How does a binder take hold of a strand edge, where backbone groups ask for hydrogen bonds and greasy side chains sit among charged ones? That is the problem posed by our target, the anti-sigma F factor antagonist from Clostridia.

Here is the target: MKFIFDKQGDTLIVHMQGELDHHSSVSFRNALEGMINKTNAKKLLLDFKGVPFMDSSGVGVIIGRYKSISQRGGQVWVTNLSPQVKKVMEVSGLFNIIKVRK

And here is our starting nanobody: EVQLLESGGGEVQPGGSLRLSCAASGFTLDDYPWSWYRQAPGKQREWVSEIDSSGSIYYAESVKGRFTISRDNAKNTLYLQMSSLRAEDTAVYYCAKLQRLSPGVYMNHWGQGTLVTVKP

Co-folded model of the target and the binder:
């Protein structure tokens, strides 16, 4: 699992490569928490182009980052969702709290 | 703080040459990829050239044979020698440097860009 961070203005962008499951969920949480805290980011864009698969462990990490950023008045977006990842997000109700960015 | 500063842009006639520089400061440079990108007005930013972590050099097909990337580690500087410039090379040129923060975690650093204009 690899995480490549970019910052454009006040938006923290993370390009992810690999599967987001219970094996990678700790690394995913730690990478996001660390960079959000270092940059004080209020806008987070999660790029799923390199992510073919996500399970409920990945969903939990996203919810946690949404709660953290929302407490600062910020927003979370996702982009480049595979069909499998999109379905997991739909079933999990994630689209009620985060938006897809084209 | 890591900073990248591009310079060397300007106006040039078709067929002309320019040399772009990207000076890095604020950390000890590693061997992770160091790249040039460009963005023409109204277009998406596109990759131009790269020196990867193994020192291998790559070019976009549109610039192959006309552009030469190099780096000077003693000066912490990346170069792009541009020759045989064409109108379609008009763009803001950005350098980008990948920094590893920990295993599997990287940060892309971007410069502010330098404008290259190729005019008739």
């Amino acid at each position: 699992m690899k995480f490549i961070f970019d910052k454009q203005g006040d938006t923290l962008i993370v390009h992810m490569q690999g599967e987001l499951d219970h094996h990678s969920s700790v690394s995913f949480r730690n990478a996001l928490e660390g960079m959000i805290n270092k940059t004080n980011a209020k806008k987070l864009l999660l790029d799923f182009k390199g992510v073919p698969f996500m399970d409920s462990s990945g969903v939990g990490v996203i919810i946690g980052r949404y709660k953290s950023i929302s407490q600062r008045g910020g927003q979370v977006w996702v982009t480049n969702l595979s069909p499998q990842v999109k379905k997991v997000m739909e079933v999990s109700g994630l689209f009620n709290i985060i938006k897809v960015r084209k | 703080e890591v900073q990248l500063l591009e310079s060397g842009g300007g106006e040039v006639q078709p067929g002309g040459s320019l040399r772009l520089s990207c000076a890095a400061s604020g950390f000890t440079l590693d061997d992770y990829p160091w790249s040039w990108y460009r963005q023409a007005p109204g277009k998406q930013r596109e990759w131009v050239s790269e020196i990867d972590s193994s020192g291998s050099i790559y070019y976009a097909e549109s610039v192959k044979g006309r552009f030469t990337i190099s780096r000077d580690n003693a000066k912490n500087t990346l170069y792009l020698q541009m020759s045989s410039l064409r109108a379609e090379d008009t763009a803001v040129y950005y350098c980008a440097k990948l920094q590893r923060l920990s295993p599997g975690v990287y940060m892309n650093h971007w410069g502010q860009g330098t404008l290259v204009t190729v005019k008739p």

Structures and outcomes alike are computed rather than measured, each effect coming from a comparison of predicted interfaces. Numbering is sequential along each chain, with no antibody scheme.

At the start, the binder's CDR3 loop lies along the target's first strand. Backbone hydrogen bonds join G104 to target F3, Y106 to target F3 and F5, and N108 to target F5. Every edit is made in the binder, in CDR3 unless I say otherwise.

We begin with L to F at position 98, L to H at 101, G to R at 104 and Y to D at 106. The leucines graze target I4, M35 and K38, while G104 and Y106 pair with the strand. This variant is predicted to be severely damaging. The model cannot place it reliably, and we cannot single out a culprit.

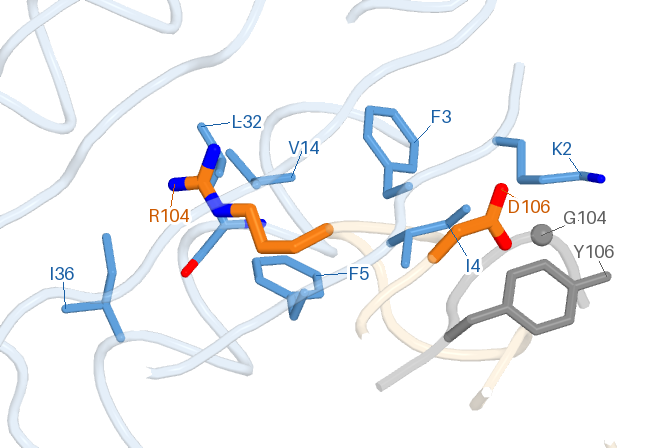
Y to D at 106 and G to R at 104 are laid onto the earlier pose, with old side chains gray, new ones orange and target residues, including K2 through F5, blue. Dashes in these pictures mark polar contacts in a single prediction; only those that persist from model to model count as bonds in the text.

Now take Y to F at position 106, where the tyrosine rests against target K2 and I4. The edit is predicted to be tolerated, with no gain. Phenylalanine keeps the packing and backbone bonds, so the hydroxyl seems dispensable.

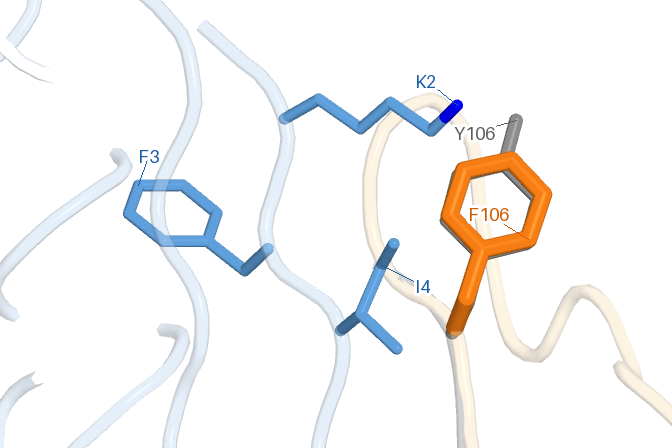
Y to F at 106 appears with target K2, F3 and I4.

What about Y to E at position 106, taking the ring away from target K2 and I4 altogether? The modelled interface holds steady. Glutamate retains the backbone bonds, touches I4 and forms a salt bridge with K2, which may compensate for the ring.

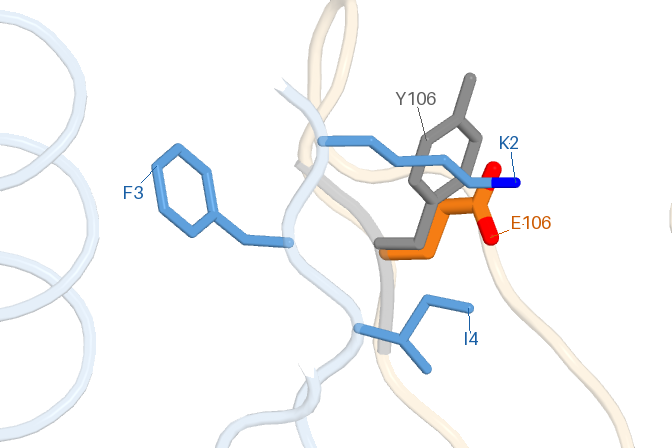
Y to E at 106 appears with target K2, F3 and I4.

Next, L to W at position 101 replaces a leucine that only brushes M35 and K38 on the target's helix. Predicted binding hardly moves. Tryptophan does lie against both, so extra contact need not bring a benefit.

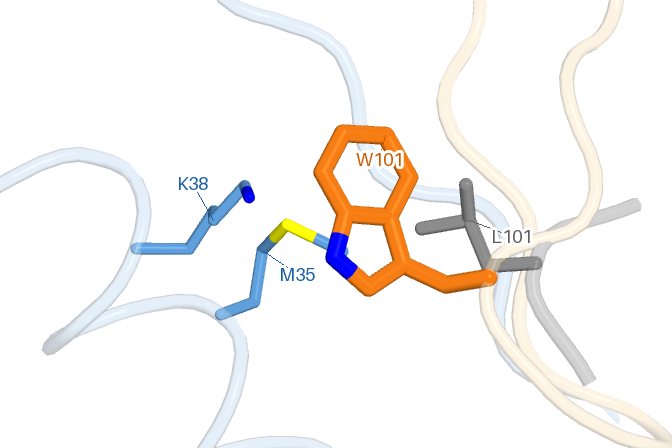
L to W at 101 is shown beside target M35 and K38.

We then combine L to I at position 101, G to Y at 104, Y to F at 106 and N to G at 108. The leucine skims the target's helix, and the others pair with its strand. The modelled interface deteriorates. Yet I101 meets target M35 and the backbone bonds survive, so the contacts leave this unexplained. Perhaps removing one glycine and adding another alters the loop's preferred shape.

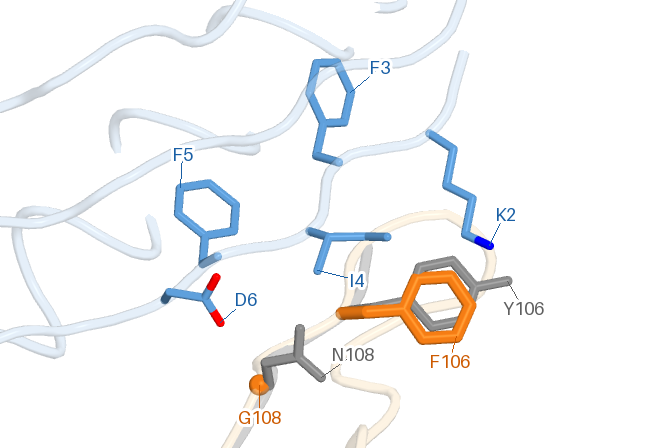
Y to F at 106 and N to G at 108 appear along target K2 through D6.

Consider M to K at position 107, where methionine nestles against target F5 and M35. By the model, this variant is far less likely to bind. No dependable arrangement emerges, probably because a charged amine is costly to bring into that hydrophobic patch.

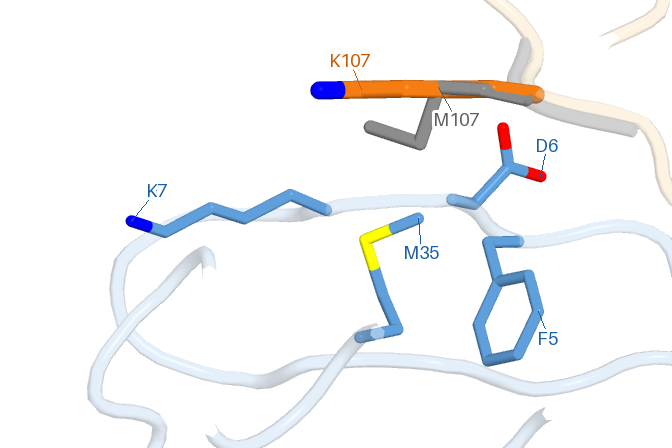
M to K at 107 is shown with target F5, D6, K7 and M35.

Back at the tyrosine covering target K2 and I4, we have Y to V at position 106. This is predicted to weaken binding. Valine keeps the backbone bonds and I4 but loses K2, suggesting that it is too short to reach the lysine.

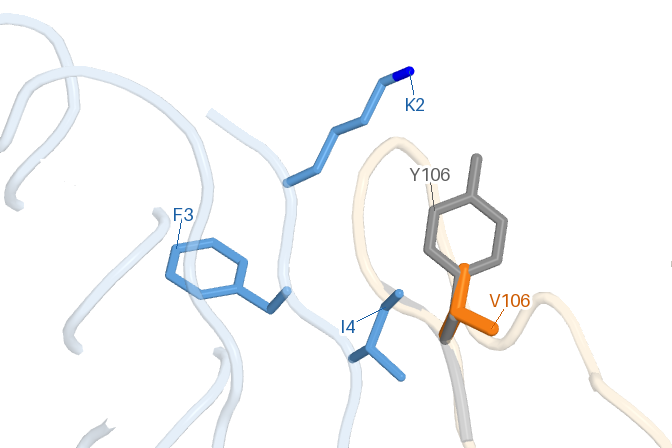
Y to V at 106 appears with target K2, F3 and I4.

With L to D at position 101, an acid replaces the leucine that lightly touches target M35 and K38. The edit is predicted to be neutral. Aspartate contacts M35 and forms a salt bridge with K38, and binder V105 gains target A31. Why these additions bring no advantage is unclear, though exposed salt bridges often barely repay the water they displace.

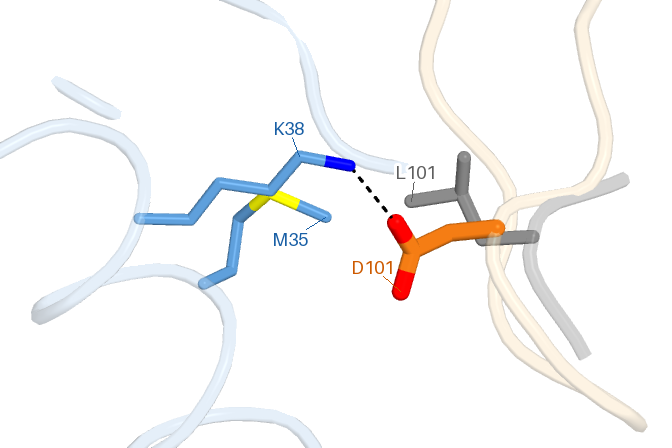
L to D at 101 is shown beside target M35 and K38.

Now come G to Y at position 104, V to S at 105, M to I at 107 and N to T at 108. The outer residues bond to the target's backbone, while V105 and M107 press on target F5. The modelled interface deteriorates sharply, leaving no credible complex. Disturbed packing around F5 is a plausible cause, but the edits cannot be separated.

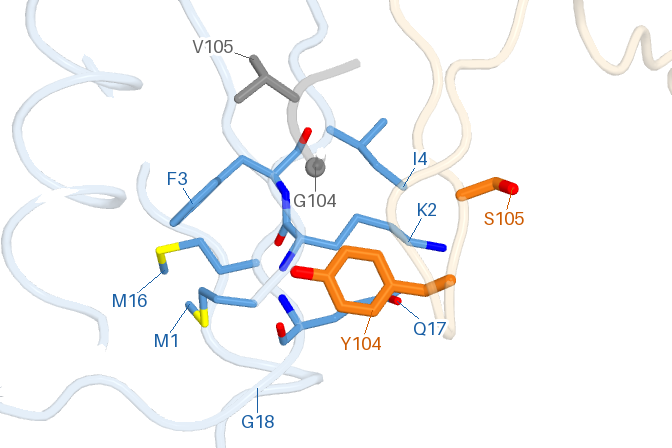
G to Y at 104 and V to S at 105 are laid onto the earlier pose near target M1 through I4.

Still working from the starting design, we try N to W at position 108, where asparagine offers just a backbone bond to target F5. The edit is predicted to strengthen binding, and this variant becomes the running best. Tryptophan preserves that bond and leans on target D6, so the gain probably comes from putting the side chain to work.

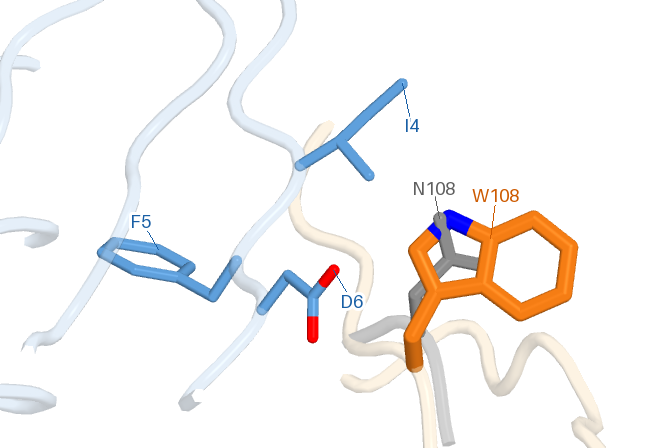
N to W at 108 appears with target I4, F5 and D6.

Carrying W108 forward, we make V to S at position 105, where valine sits against target F5. This is predicted to diminish binding. Serine makes only glancing contact with target F3 and F5, and is presumably too small and polar to cover an aromatic ring.

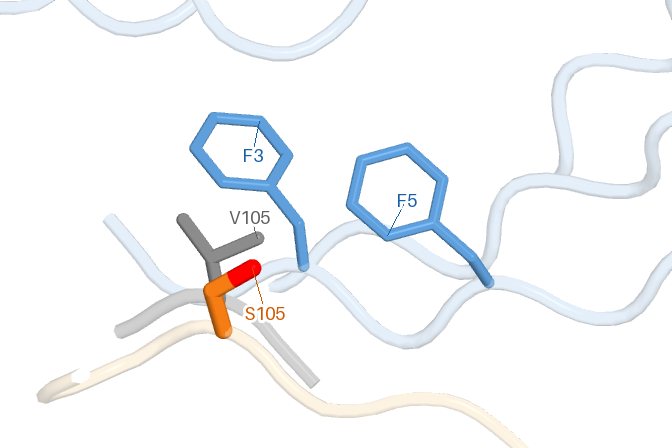
V to S at 105 is shown beside target F3 and F5.

Next we have P to L at position 33 in CDR1, Q to E at 99, L to I at 101 and W to T at 108. P33 and Q99 have no lasting target contact, L101 grazes the helix, and W108 engages target F5 and D6. The modelled interface improves, and all these edits enter the running best. L33 and E99 still have no steady partner, while I101 settles against target M35. T108 keeps the backbone pairing and the D6 contact, and adds a side-chain hydrogen bond to the backbone of target F5. That hydroxyl is an attractive explanation, but the credit belongs to the set.

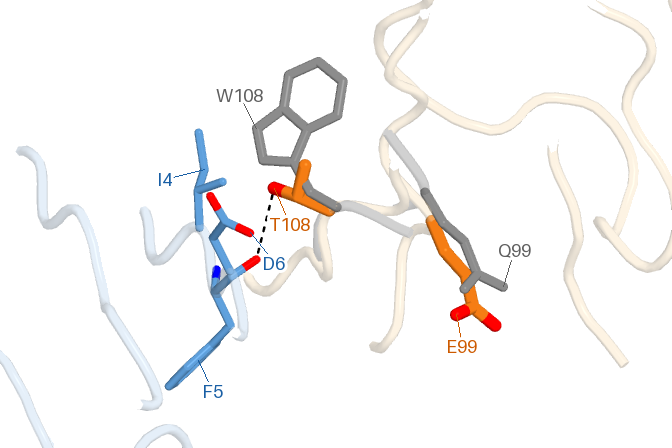
W to T at 108 and Q to E at 99 appear with target I4, F5 and D6.

On this background, Y to L at position 106 again replaces the ring over target K2 and I4. The edit is predicted to be highly damaging. Leucine keeps the same partners, but the binder shifts, and T108 loses both its side-chain hydrogen bond and its contact with target D6. Shape at 106 may therefore govern how the neighbouring residues sit.

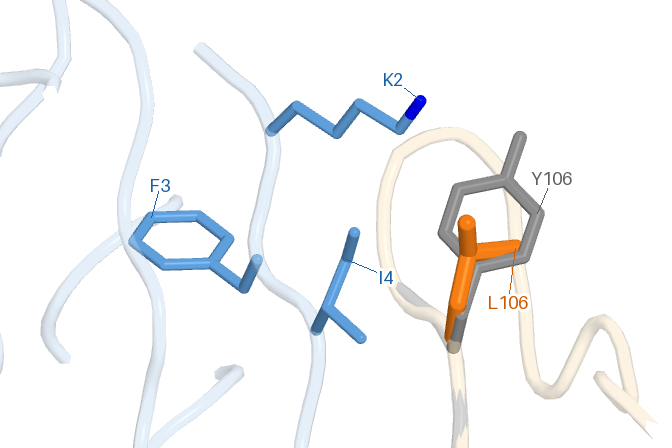
Y to L at 106 appears with target K2, F3 and I4.

Another variant joins I to L at position 101, P to Y at 103, Y to L at 106 and M to I at 107. The proline has no regular partner, and between them the others cover target M35, K2, I4 and F5. Predicted binding weakens greatly, and the binder finds no clear placement. Leucine at 106 is a suspect, given its effect alone.

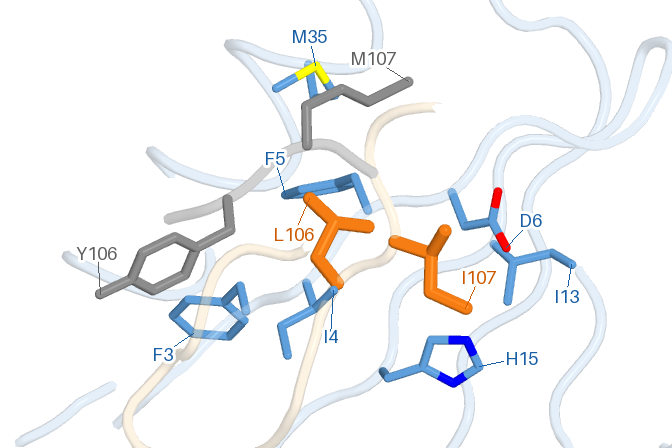
Y to L at 106 and M to I at 107 are laid onto the earlier pose near target F3 through D6.

Now try I to F at position 101, G to Y at 104, V to P at 105 and Y to L at 106, replacing residues that hold target M35 and K2 through F5. The model finds this variant much less likely to bind, and offers no trustworthy complex. Beyond the leucine, proline may bend a stretch that needs to lie extended.

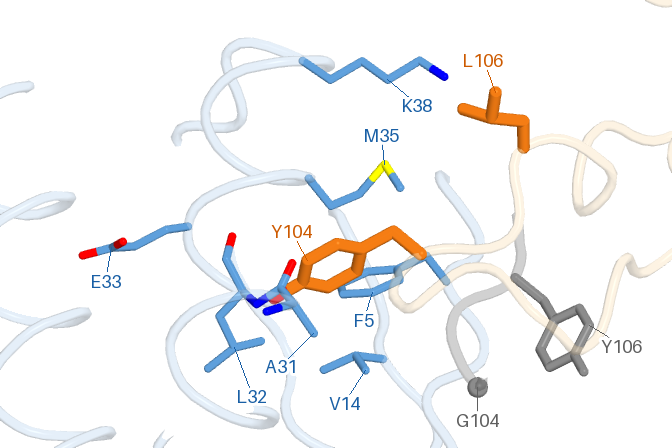
Y to L at 106 and G to Y at 104 are laid onto the earlier pose near target F5, A31 and M35.

Then we take R to E at position 100, I to L at 101, G to Y at 104 and V to S at 105. The arginine makes no persistent contact, while the others meet target M35, F3 and F5 respectively. The combination is predicted to diminish binding drastically, and its position is uncertain. Serine at 105 probably contributes, as it was unfavorable by itself.

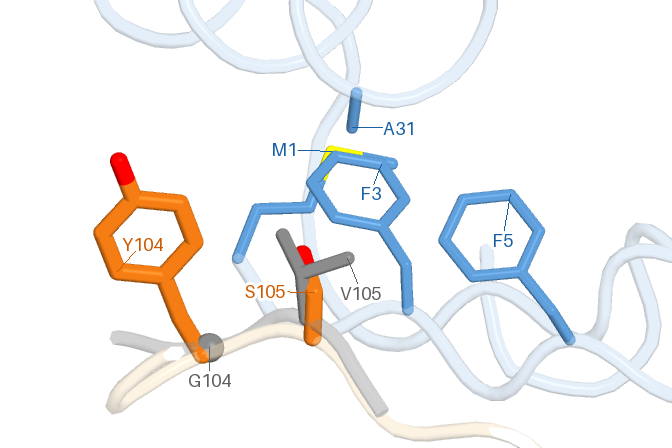
G to Y at 104 and V to S at 105 appear with target M1, F3, F5 and A31.

What happens with just G to W at position 104, where glycine bonds to the backbone of target F3? The modelled interface deteriorates. The bond remains, and the ring finds no partner. Glycine may allow a turn that larger residues adopt less easily, although the contacts cannot tell us.

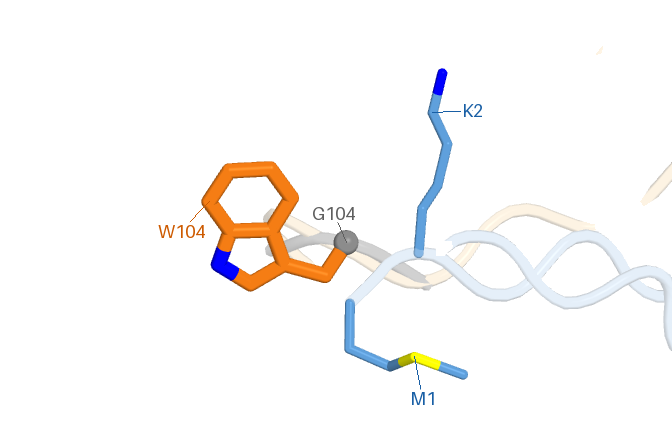
G to W at 104 is shown beside target M1 and K2.

Consider that same edit together with L to Y at position 98, Y to D at 106 and M to Y at 107. In the running best, L98 touches target I4, Y106 covers K2 and I4, and M107 meets F5. This set is predicted to be very damaging. Y107 reaches target F5, D6 and M35, and V105 gains target F3 and A31. However, Y98 loses I4, D106 loses K2, and T108 gives up its side-chain bond and D6 contact. The losses along the strand seem to outweigh the new packing.

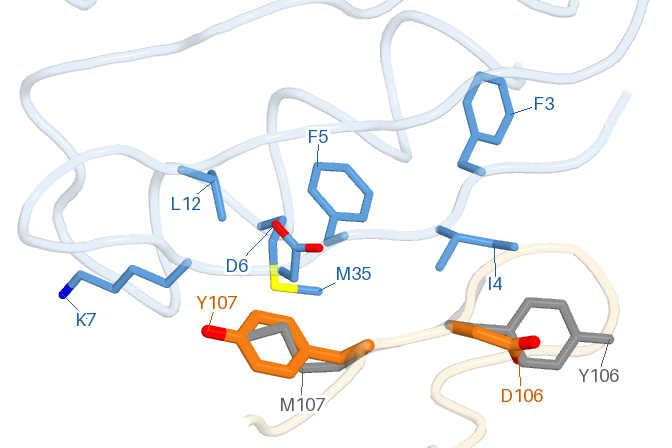
Y to D at 106 and M to Y at 107 appear with target F3 through K7 and M35.

We turn to S to E at position 102, G to F at 104, V to S at 105 and M to I at 107. S102 has no stable partner, G104 pairs with target F3, and the others rest on target F5. Predicted binding falls steeply, with no convincing placement. Poorer cover for F5 is again a reasonable guess.

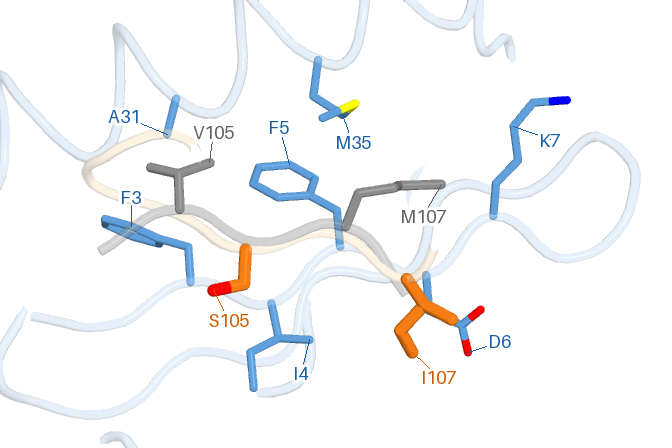
M to I at 107 and V to S at 105 appear with target F3 through K7, A31 and M35.

The best design overall, then, carries L33, E99, I101 and T108. By the model it is far more likely to bind than the start, though confidence in its interface is only moderate.

Here is its sequence: EVQLLESGGGEVQPGGSLRLSCAASGFTLDDYLWSWYRQAPGKQREWVSEIDSSGSIYYAESVKGRFTISRDNAKNTLYLQMSSLRAEDTAVYYCAKLERISPGVYMTHWGQGTLVTVKP

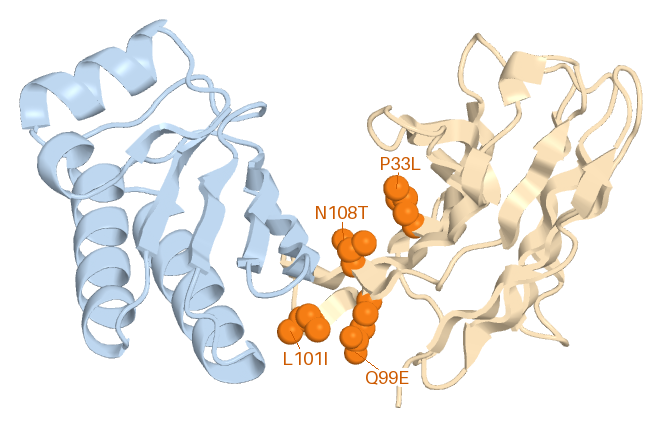
The whole final complex shows the target in pale blue and the binder in pale orange, with side chains that differ from the start as orange spheres.

So what does this target want? The predictions favor a binder whose backbone at 104, 106 and 108 pairs with target F3 and F5, with hydrophobic V105 and M107 against the F5 ring. At 106 they favor an aromatic ring spanning target K2 and I4, with glutamate tolerated in the starting design. At 108 they favor a side chain that reaches target D6, as tryptophan and threonine do. Around this core, binder Y32 hydrogen-bonds to target K2, L98 touches target I4, and framework W110 engages target D6, while position 101 accepts quite different chemistries.

The predictions argue against bulk at 104, serine at 105, valine or leucine at 106, and lysine at 107. Above all, they favor keeping the paired strand seated and target F5 covered.